# Editing a minibinder against a DUF427 domain-containing protein

The target was a DUF427 domain-containing protein from Actinomycetota.

Target sequence: MARHGHRVDVRPSSRKVRVELDGTMVAESDQPLVLSETGLPDRYYLPTEDVEAELIGPTDTKTRCPYKGEAAHWSVSVDGLIHEDVAWSYPDPLPDVEPIRGLVAFYDERVDVIVDGERQDRPETPWSQAGAGESAHGKRG

Starting binder sequence: SLSVEELIRLAEEALDRGDFREFQRVLNRAVWRMFEDNENGLMTEDEIFEIYDELMARVFEEFKRRR

Computed backbone of the complex, before any changes:
């Protein structure tokens, strides 16, 4: 979808995507979708059944994107540590991104992403600082 | 409560000084306020997209220079 120069595209990928936190596998999928958005790094959306770690939530964090809809957020427990709001999903996405419905994405800035066995560099974005999920603190009710 | 215009200004200021935690927080507040204003007849969907896209374009330019 493209509007006012802002583009959001969703496509299936043949790549195998693994997500780790502190060296522990959180998720692994050979059926990821890739969402590309103007000016932002690509994001992998994984089927929920491919998430191995315990998802804690949905948390009180909610964000909203004019192009994708309202995102619910999830924390992940790994080795007794809670990684707060490290993941999100769109339970009711806007029509143009319908394929991501209920799939889980992780903040690449805060997790380790391995694609076809190759560890990816963490992108540098406004979401690179600790507390990327904290962007929803301004939710009004 | 702060208006959309005020929230966008705060987001831009945070981006300019590299305060990305504040940017994230204020951006989310701005987006939610825009939809609230839309529900109250004070802002159109086209205005929401224009404001959001302009801000994201500034994000892109900021991080393009850092690469």
């Amino acid at each position: 979808m493209a509007r006012h120069g802002h583009r959001v595209d969703v496509r299936p990928s043949s790549r195998k995507v693994r997500v780790e936190l502190d060296g522990t596998m959180v998720a692994e999928s050979d059926q990821p979708l890739v969402l590309s958005e103007t000016g932002l790094p690509d994001r992998y959306y994984l089927p929920t059944e491919d998430v191995e770690a315990e998802l804690i939530g949905p948390t009180d964090t909610k964000t909203r994107c004019p192009y994708k809809g309202e995102a619910a957020h999830w924390s992940v427990s790994v080795d007794g540590l809670i990684h707060e709001d490290v993941a999100w999903s769109y339970p009711d996405p806007l029509p143009d991104v319908e394929p991501i419905r209920g799939l889980v994405a992780f903040y690449d800035e805060r997790v380790d992403v391995i694609v076809d066995g190759e560890r990816q560099d963490r992108p540098e974005t406004p979401w690179s600082q600790a507390g990327a999920g904290e962007s929803a603190h301004g939710k009004r009710g | 409560s702060l208006s959309v215009e005020e929230l966008i200004r705060l987001a831009e200021e945070a981006l300019d000084r590299g305060d990305f935690r504040e940017f994230q927080r204020v951006l989310n507040r701005a987006v939610w306020r825009m939809f609230e204003d839309n529900e109250n007849g004070l802002m159109t969907e086209d205005e929401i997209f224009e404001i959001y896209d302009e801000l994201m374009a500034r994000v892109f330019e900021e991080f393009k220079r850092r690469r």

Binding was never measured; every structure and outcome here came from a computational prediction.

## Trial 1: R29E+F63R

Binder R29 only grazed target R140, while binder F63 lay against target E124, T125 and P126. R29E+F63R was expected to make little difference, so the starting design remained the current lead. E29 stayed peripheral. R63 lost P126 but hydrogen-bonded to the E124 backbone, possibly trading nonpolar packing for a polar contact of similar worth.

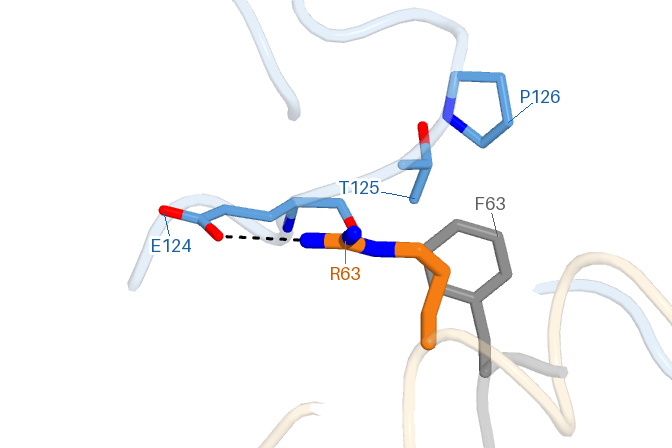
F63R beside target E124, T125 and P126, with the old side chain gray, the new one orange and target residues blue. The close-ups each come from a single predicted structure, whose polar contacts are dashed; the text goes by what most predictions agree on, which may be fewer bonds.

## Trial 2: W32S+F35Y

Two aromatics on the binder's second helix changed: W32, which touched target R64 and E70, and F35, which touched target R64 and P66. The pair was predicted to be neutral and was not kept. S32 hardly reached R64, whereas Y35 retained both partners. The binder shifted, and new packing elsewhere may have offset the missing tryptophan.

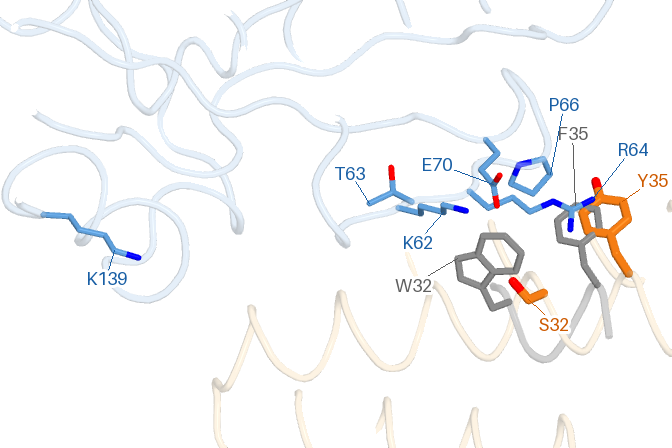
W32S+F35Y near target R64, P66 and E70.

## Trial 3: F35W

This edit enlarged the ring resting on target R64 and P66. It was expected to hurt and was dropped. W35 kept P66 but lost R64, suggesting that the bulkier indole could not settle against both.

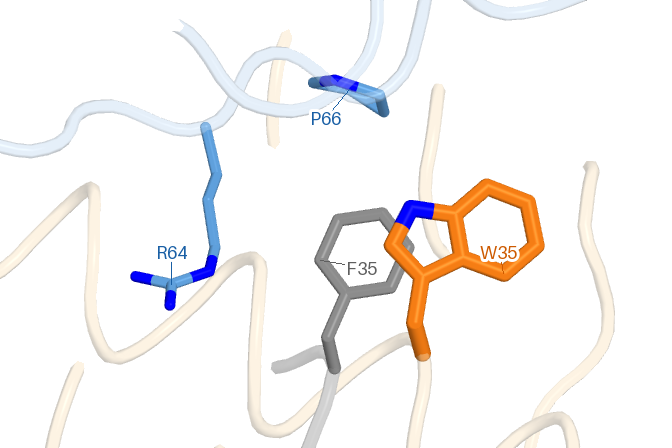
F35W with target R64 and P66.

## Trial 4: N28H+F49D

Binder N28 hydrogen-bonded to the backbone of target K62 and touched T63; binder F49 nestled against target R3, H4, P66 and Y67. Expected to hurt greatly, the pair was discarded. The binder could no longer be placed reliably, so its contacts offered no explanation. Replacing a well-packed ring with a carboxylate, which is costly to bury, was one plausible cause, and losing the amide another.

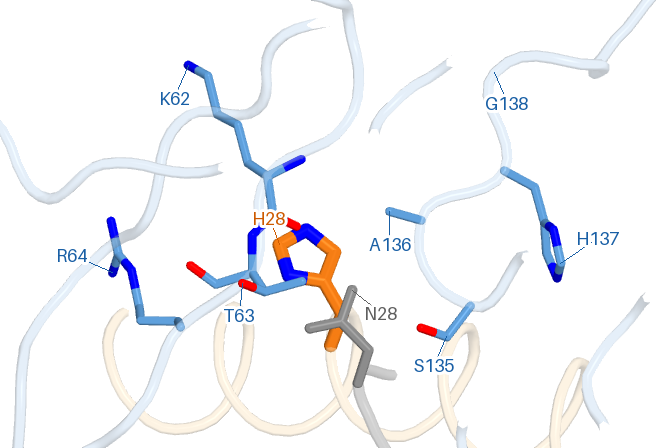
N28H near target K62, T63 and R64.

## Trial 5: W32P+D46L

Binder W32 leaned on target R64 and E70, and binder D46 formed a salt bridge with target R3. Little change was expected, and the current lead stood. P32 still touched R64, and L46 met target H4. Proline usually strains a helix, but the binder repositioned and gained other contacts, which may have compensated.

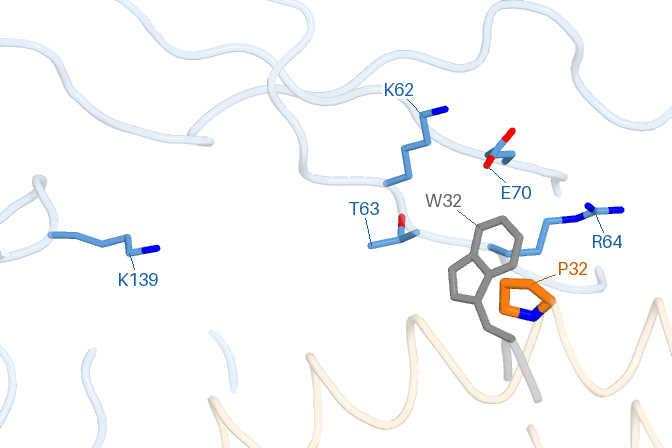
W32P beside target R64 and E70.

## Trial 6: N28D

The amide that bonded to the target's K62 backbone and touched T63 became an acid. This was expected neither to help nor to hurt, and N28 stayed. In a shifted pose, D28 kept T63 and bonded to the backbone of target R64, so one backbone bond apparently stood in for another.

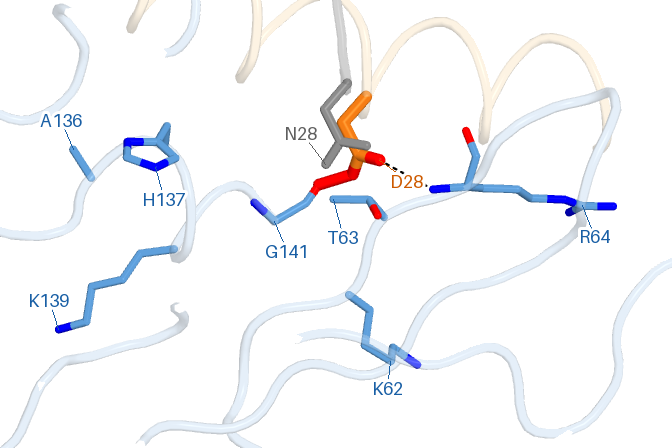
N28D with target K62, T63 and R64.

## Trial 7: R21K+I48S

Binder R21 hydrogen-bonded with target Q129 and A130, and binder I48 rested on target P66. Together the edits were expected to hurt, so neither was kept. The binder moved, and neither K21 nor S48 held a consistent contact with the target. Either loss could have been responsible.

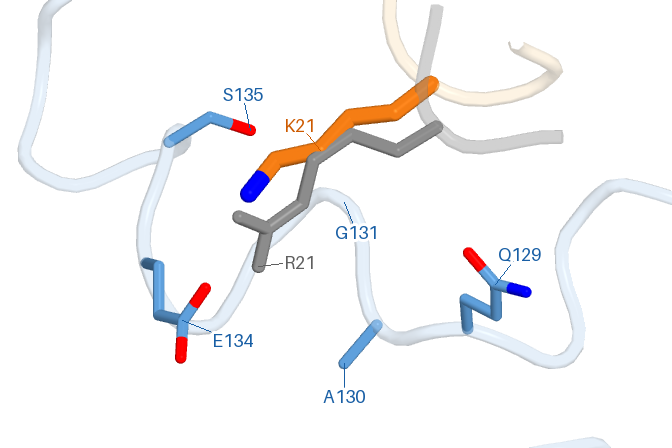
R21K near target Q129, A130 and G131.

## Trial 8: D46N

This edit removed the charge that paired with target R3. The prediction was essentially unchanged, and the edit was left behind. N46 only brushed R3, implying that the salt bridge had contributed little, as is common when water competes for the charges.

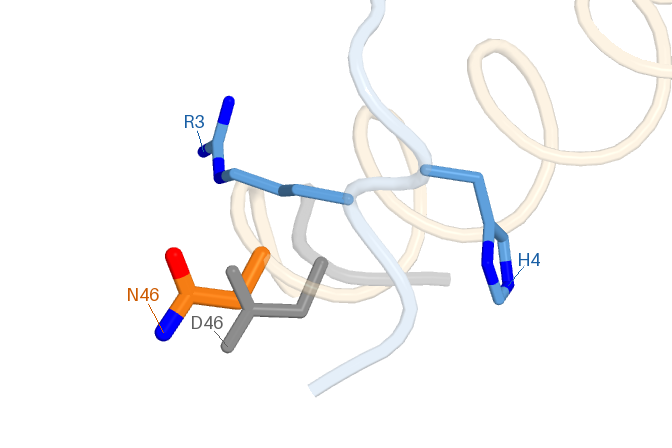
D46N beside target R3 and H4.

## Trial 9: D53N+F60L

On the binder's third helix, D53 touched target H4, H6 and Y67, hydrogen-bonding to the last, while binder F60 touched target G39. The pair was expected to help, and this design became the current lead.

N53 kept the Y67 bond and added one to the backbone of target R3. L60 reached target P126 as well as G39. As the binder shifted, its M56 met target W127, and its F23 and Q24 left P126. That rearrangement had also appeared in variants that did not improve, so the edited residues' own contacts were the likelier cause, though neither edit was tested alone.

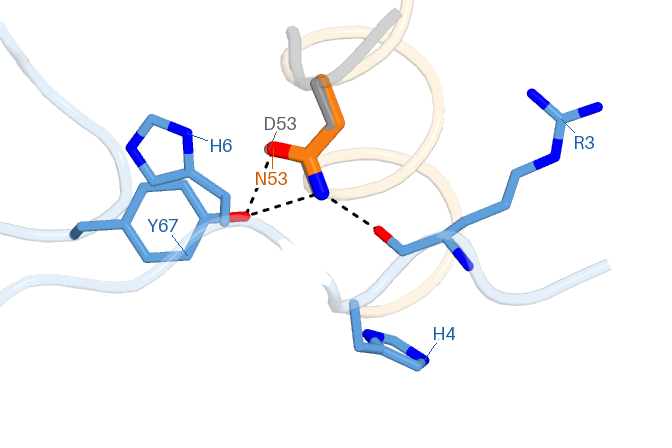
D53N among target R3, H4, H6 and Y67.

## Trial 10: F35L

Leucine replaced the ring spanning target R64 and P66. The edit was expected to hurt severely and was rejected. L35 held R64 but lost P66. Hydrophobicity alone seemed insufficient: like tryptophan, leucine engaged only part of the surface that phenylalanine covered.

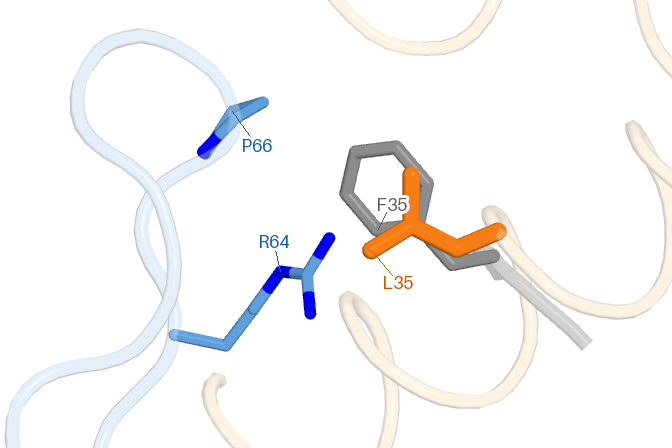
F35L with target R64 and P66.

## Trial 11: F35Y

Here the ring lying on target R64 and P66 gained a hydroxyl. No real effect was expected, and F35 remained. Y35 preserved both contacts, supporting the idea that a six-membered aromatic ring suited this site.

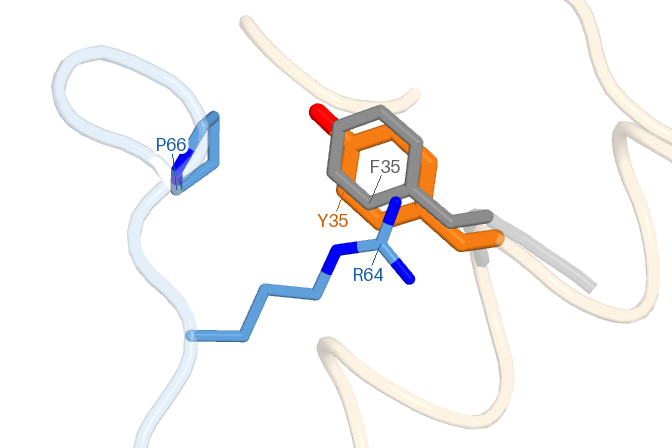
F35Y beside target R64 and P66.

## Trial 12: W32Y

Tyrosine replaced the tryptophan that lay against target R64 and E70. This edit was expected to help and joined the current lead. Y32 kept both partners, added target T63 and hydrogen-bonded to E70. Tryptophan had seemed dispensable in earlier paired edits, so the gain probably came from what tyrosine added, notably a hydroxyl within reach of the carboxylate.

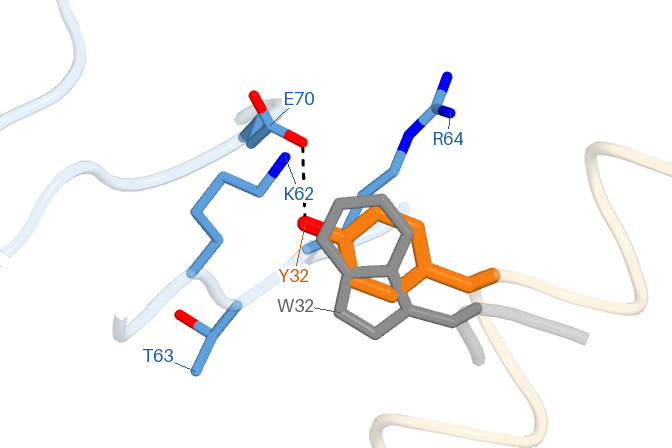
W32Y with target T63, R64 and E70.

## Trial 13: F35W+L60P

Binder F35 covered target R64 and P66, and binder L60 now touched target G39, P126 and W127. The combination was expected to hurt badly and was dropped. No dependable binding arrangement emerged. F35W had already been unfavorable alone, and proline, lacking a backbone NH, may also have disrupted the third helix.

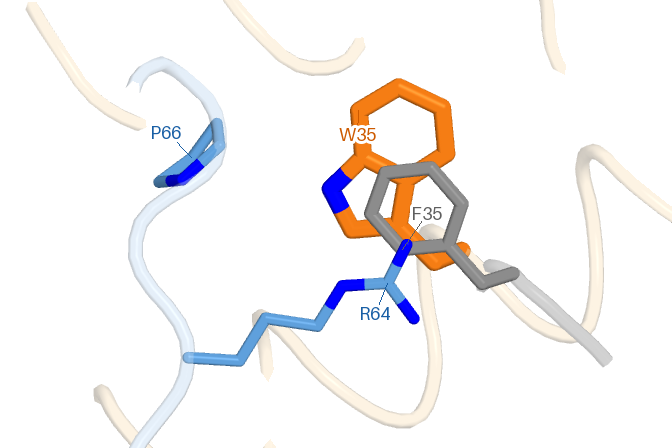
F35W near target R64 and P66.

## Trial 14: F35Y

With binder Y32 now one helical turn away, the ring on target R64 and P66 again became tyrosine. The expected effect was negligible, leaving the current lead in place. Y35 held both partners. A new salt bridge from binder R67 to target E124 may have balanced lost packing, including that of Y32 against target E70.

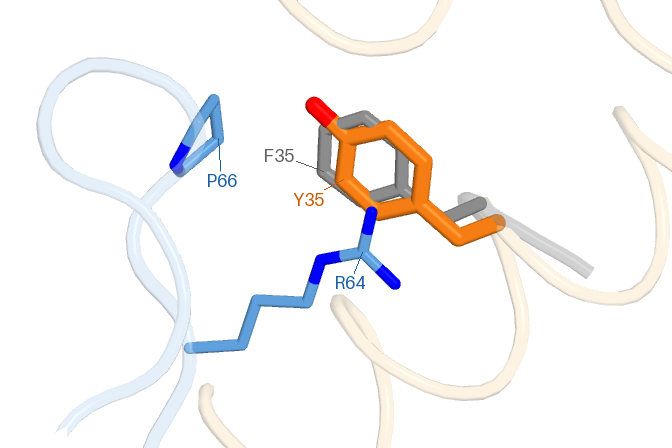
F35Y with target R64 and P66.

## Trial 15: Q24V+N28L

Binder Q24 touched and hydrogen-bonded to target W127; binder N28 bonded to the backbone of target K62 and R64 and touched T63. Making both nonpolar was expected to hurt greatly, and neither edit was kept. The binder's placement became uncertain. A leucine side chain cannot make the backbone bonds of N28, a plausible cause, but valine, which fits helices poorly, could also have contributed.

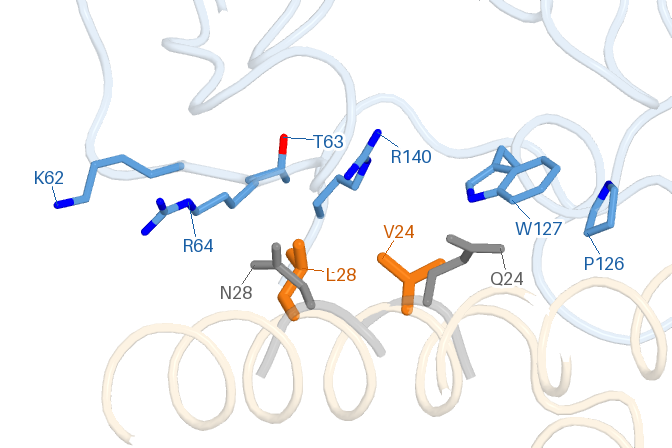
Q24V+N28L laid onto the earlier design's pose, near target K62, T63, R64, P126 and W127.

## Trial 16: R21I+F63Q

Binder R21 by now only skimmed target A130 and G131, while binder F63 lay along target E124, T125 and P126. These edits were expected to hurt substantially and were rejected. I21 grazed target G133, Q63 retained only P126, and binder L60 lost target P126 and W127. Thinner packing around P126 was a likely reason, although the edits were not separated.

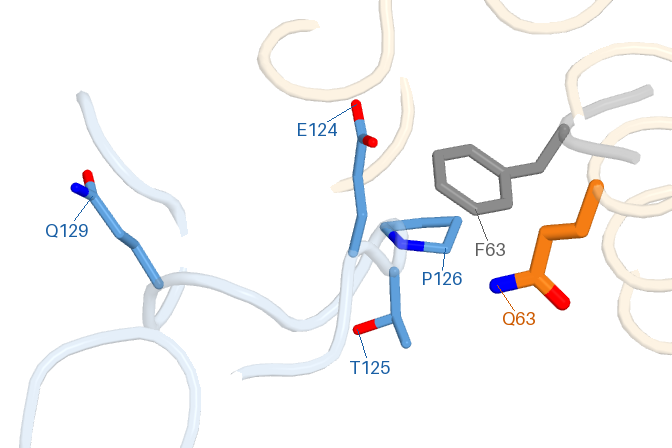
F63Q beside target E124, T125 and P126.

## Trial 17: F20T

A small polar residue replaced a ring resting on target P126. The edit was expected to hurt, so F20 stayed. T20 still touched P126, as binder F23 and Q24 now did, but binder L60 lost target P126 and W127. The larger ring may have supported the fit of both helices around this patch.

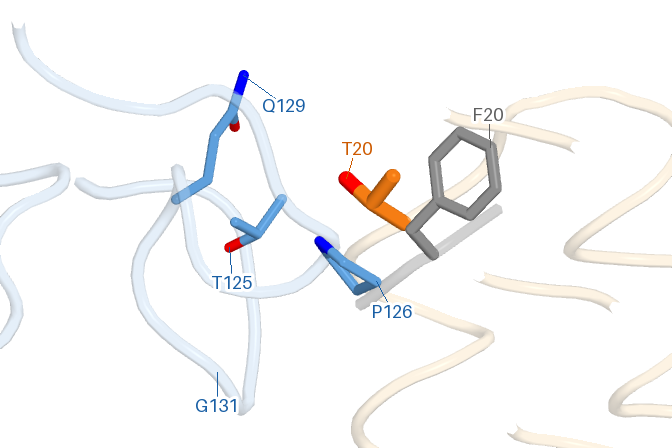
F20T near target T125, P126 and Q129.

## Trial 18: Q24L+F49R

Binder Q24 lay against target W127 and hydrogen-bonded to it; binder F49 touched target M1, R3, P66 and Y67. The pair was expected to help and was carried into the current lead.

L24 gave up the hydrogen bond but packed against target P126 and W127, whose rings suit a nonpolar neighbor. R49 kept P66 and Y67 and bonded to the P66 backbone, since arginine can pack with its long stem and donate hydrogen bonds from its tip. Binder F20, Y52 and L60 also gained target Q129, C65 and L40, respectively. Either edit, or both, could have supplied the benefit.

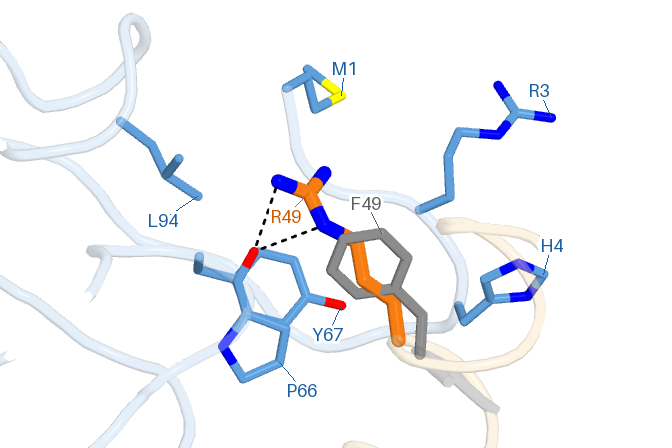
F49R among target R3, P66 and Y67.

## Trial 19: Y32R+N53D

Binder Y32 touched target T63, R64 and E70, bonding to E70; binder N53 touched target H6 and Y67, bonding to Y67. Expected to hurt, the pair was not adopted. D53 preserved the contacts of N53, but R32 found no lasting partner, perhaps because target R64 repelled it. This pointed toward position 32 without excluding a cost from the restored charge at 53.

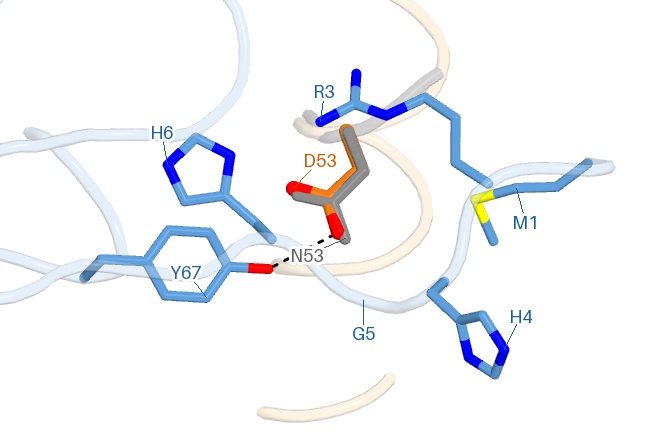
N53D with target H4, H6 and Y67.

## What this target wants from a binder

The best design carried Q24L+W32Y+F49R+D53N+F60L. It was predicted to be far better than the start, with a confidently modelled interface.

Final binder sequence: SLSVEELIRLAEEALDRGDFREFLRVLNRAVYRMFEDNENGLMTEDEIREIYNELMARVLEEFKRRR

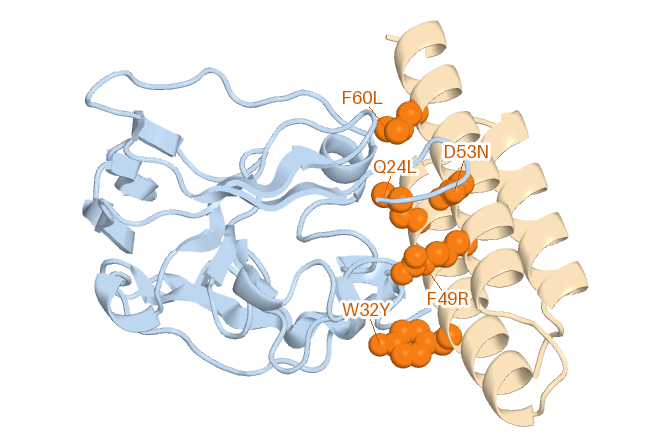
The final complex, with the target pale blue, the binder pale orange and side chains that differ from the start as orange spheres.

Along the target's K62 to E70 stretch, the predictions favored packing combined with hydrogen bonds. On the binder, that meant asparagine or aspartate at 28 to bond with backbone, tyrosine at 32 to reach target E70, and phenylalanine or tyrosine at 35 to span target R64 and P66. Binder R49, Y52 and N53 gathered around target Y67.

Around target P126 and W127, they favored mostly nonpolar side chains: binder F20, L24, M56, V59, L60 and F63, although arginine was tolerated at 63 in a paired edit. Support for L24, R49, N53 and L60 came only from pairs, and Y52, M56 and V59 were never varied.

The predictions argued directly against leucine or tryptophan at binder position 35 and threonine at 20. Less certainly, because other edits came along, they disfavored histidine or leucine at 28, arginine at 32, aspartate at 49, proline at 60 and glutamine at 63.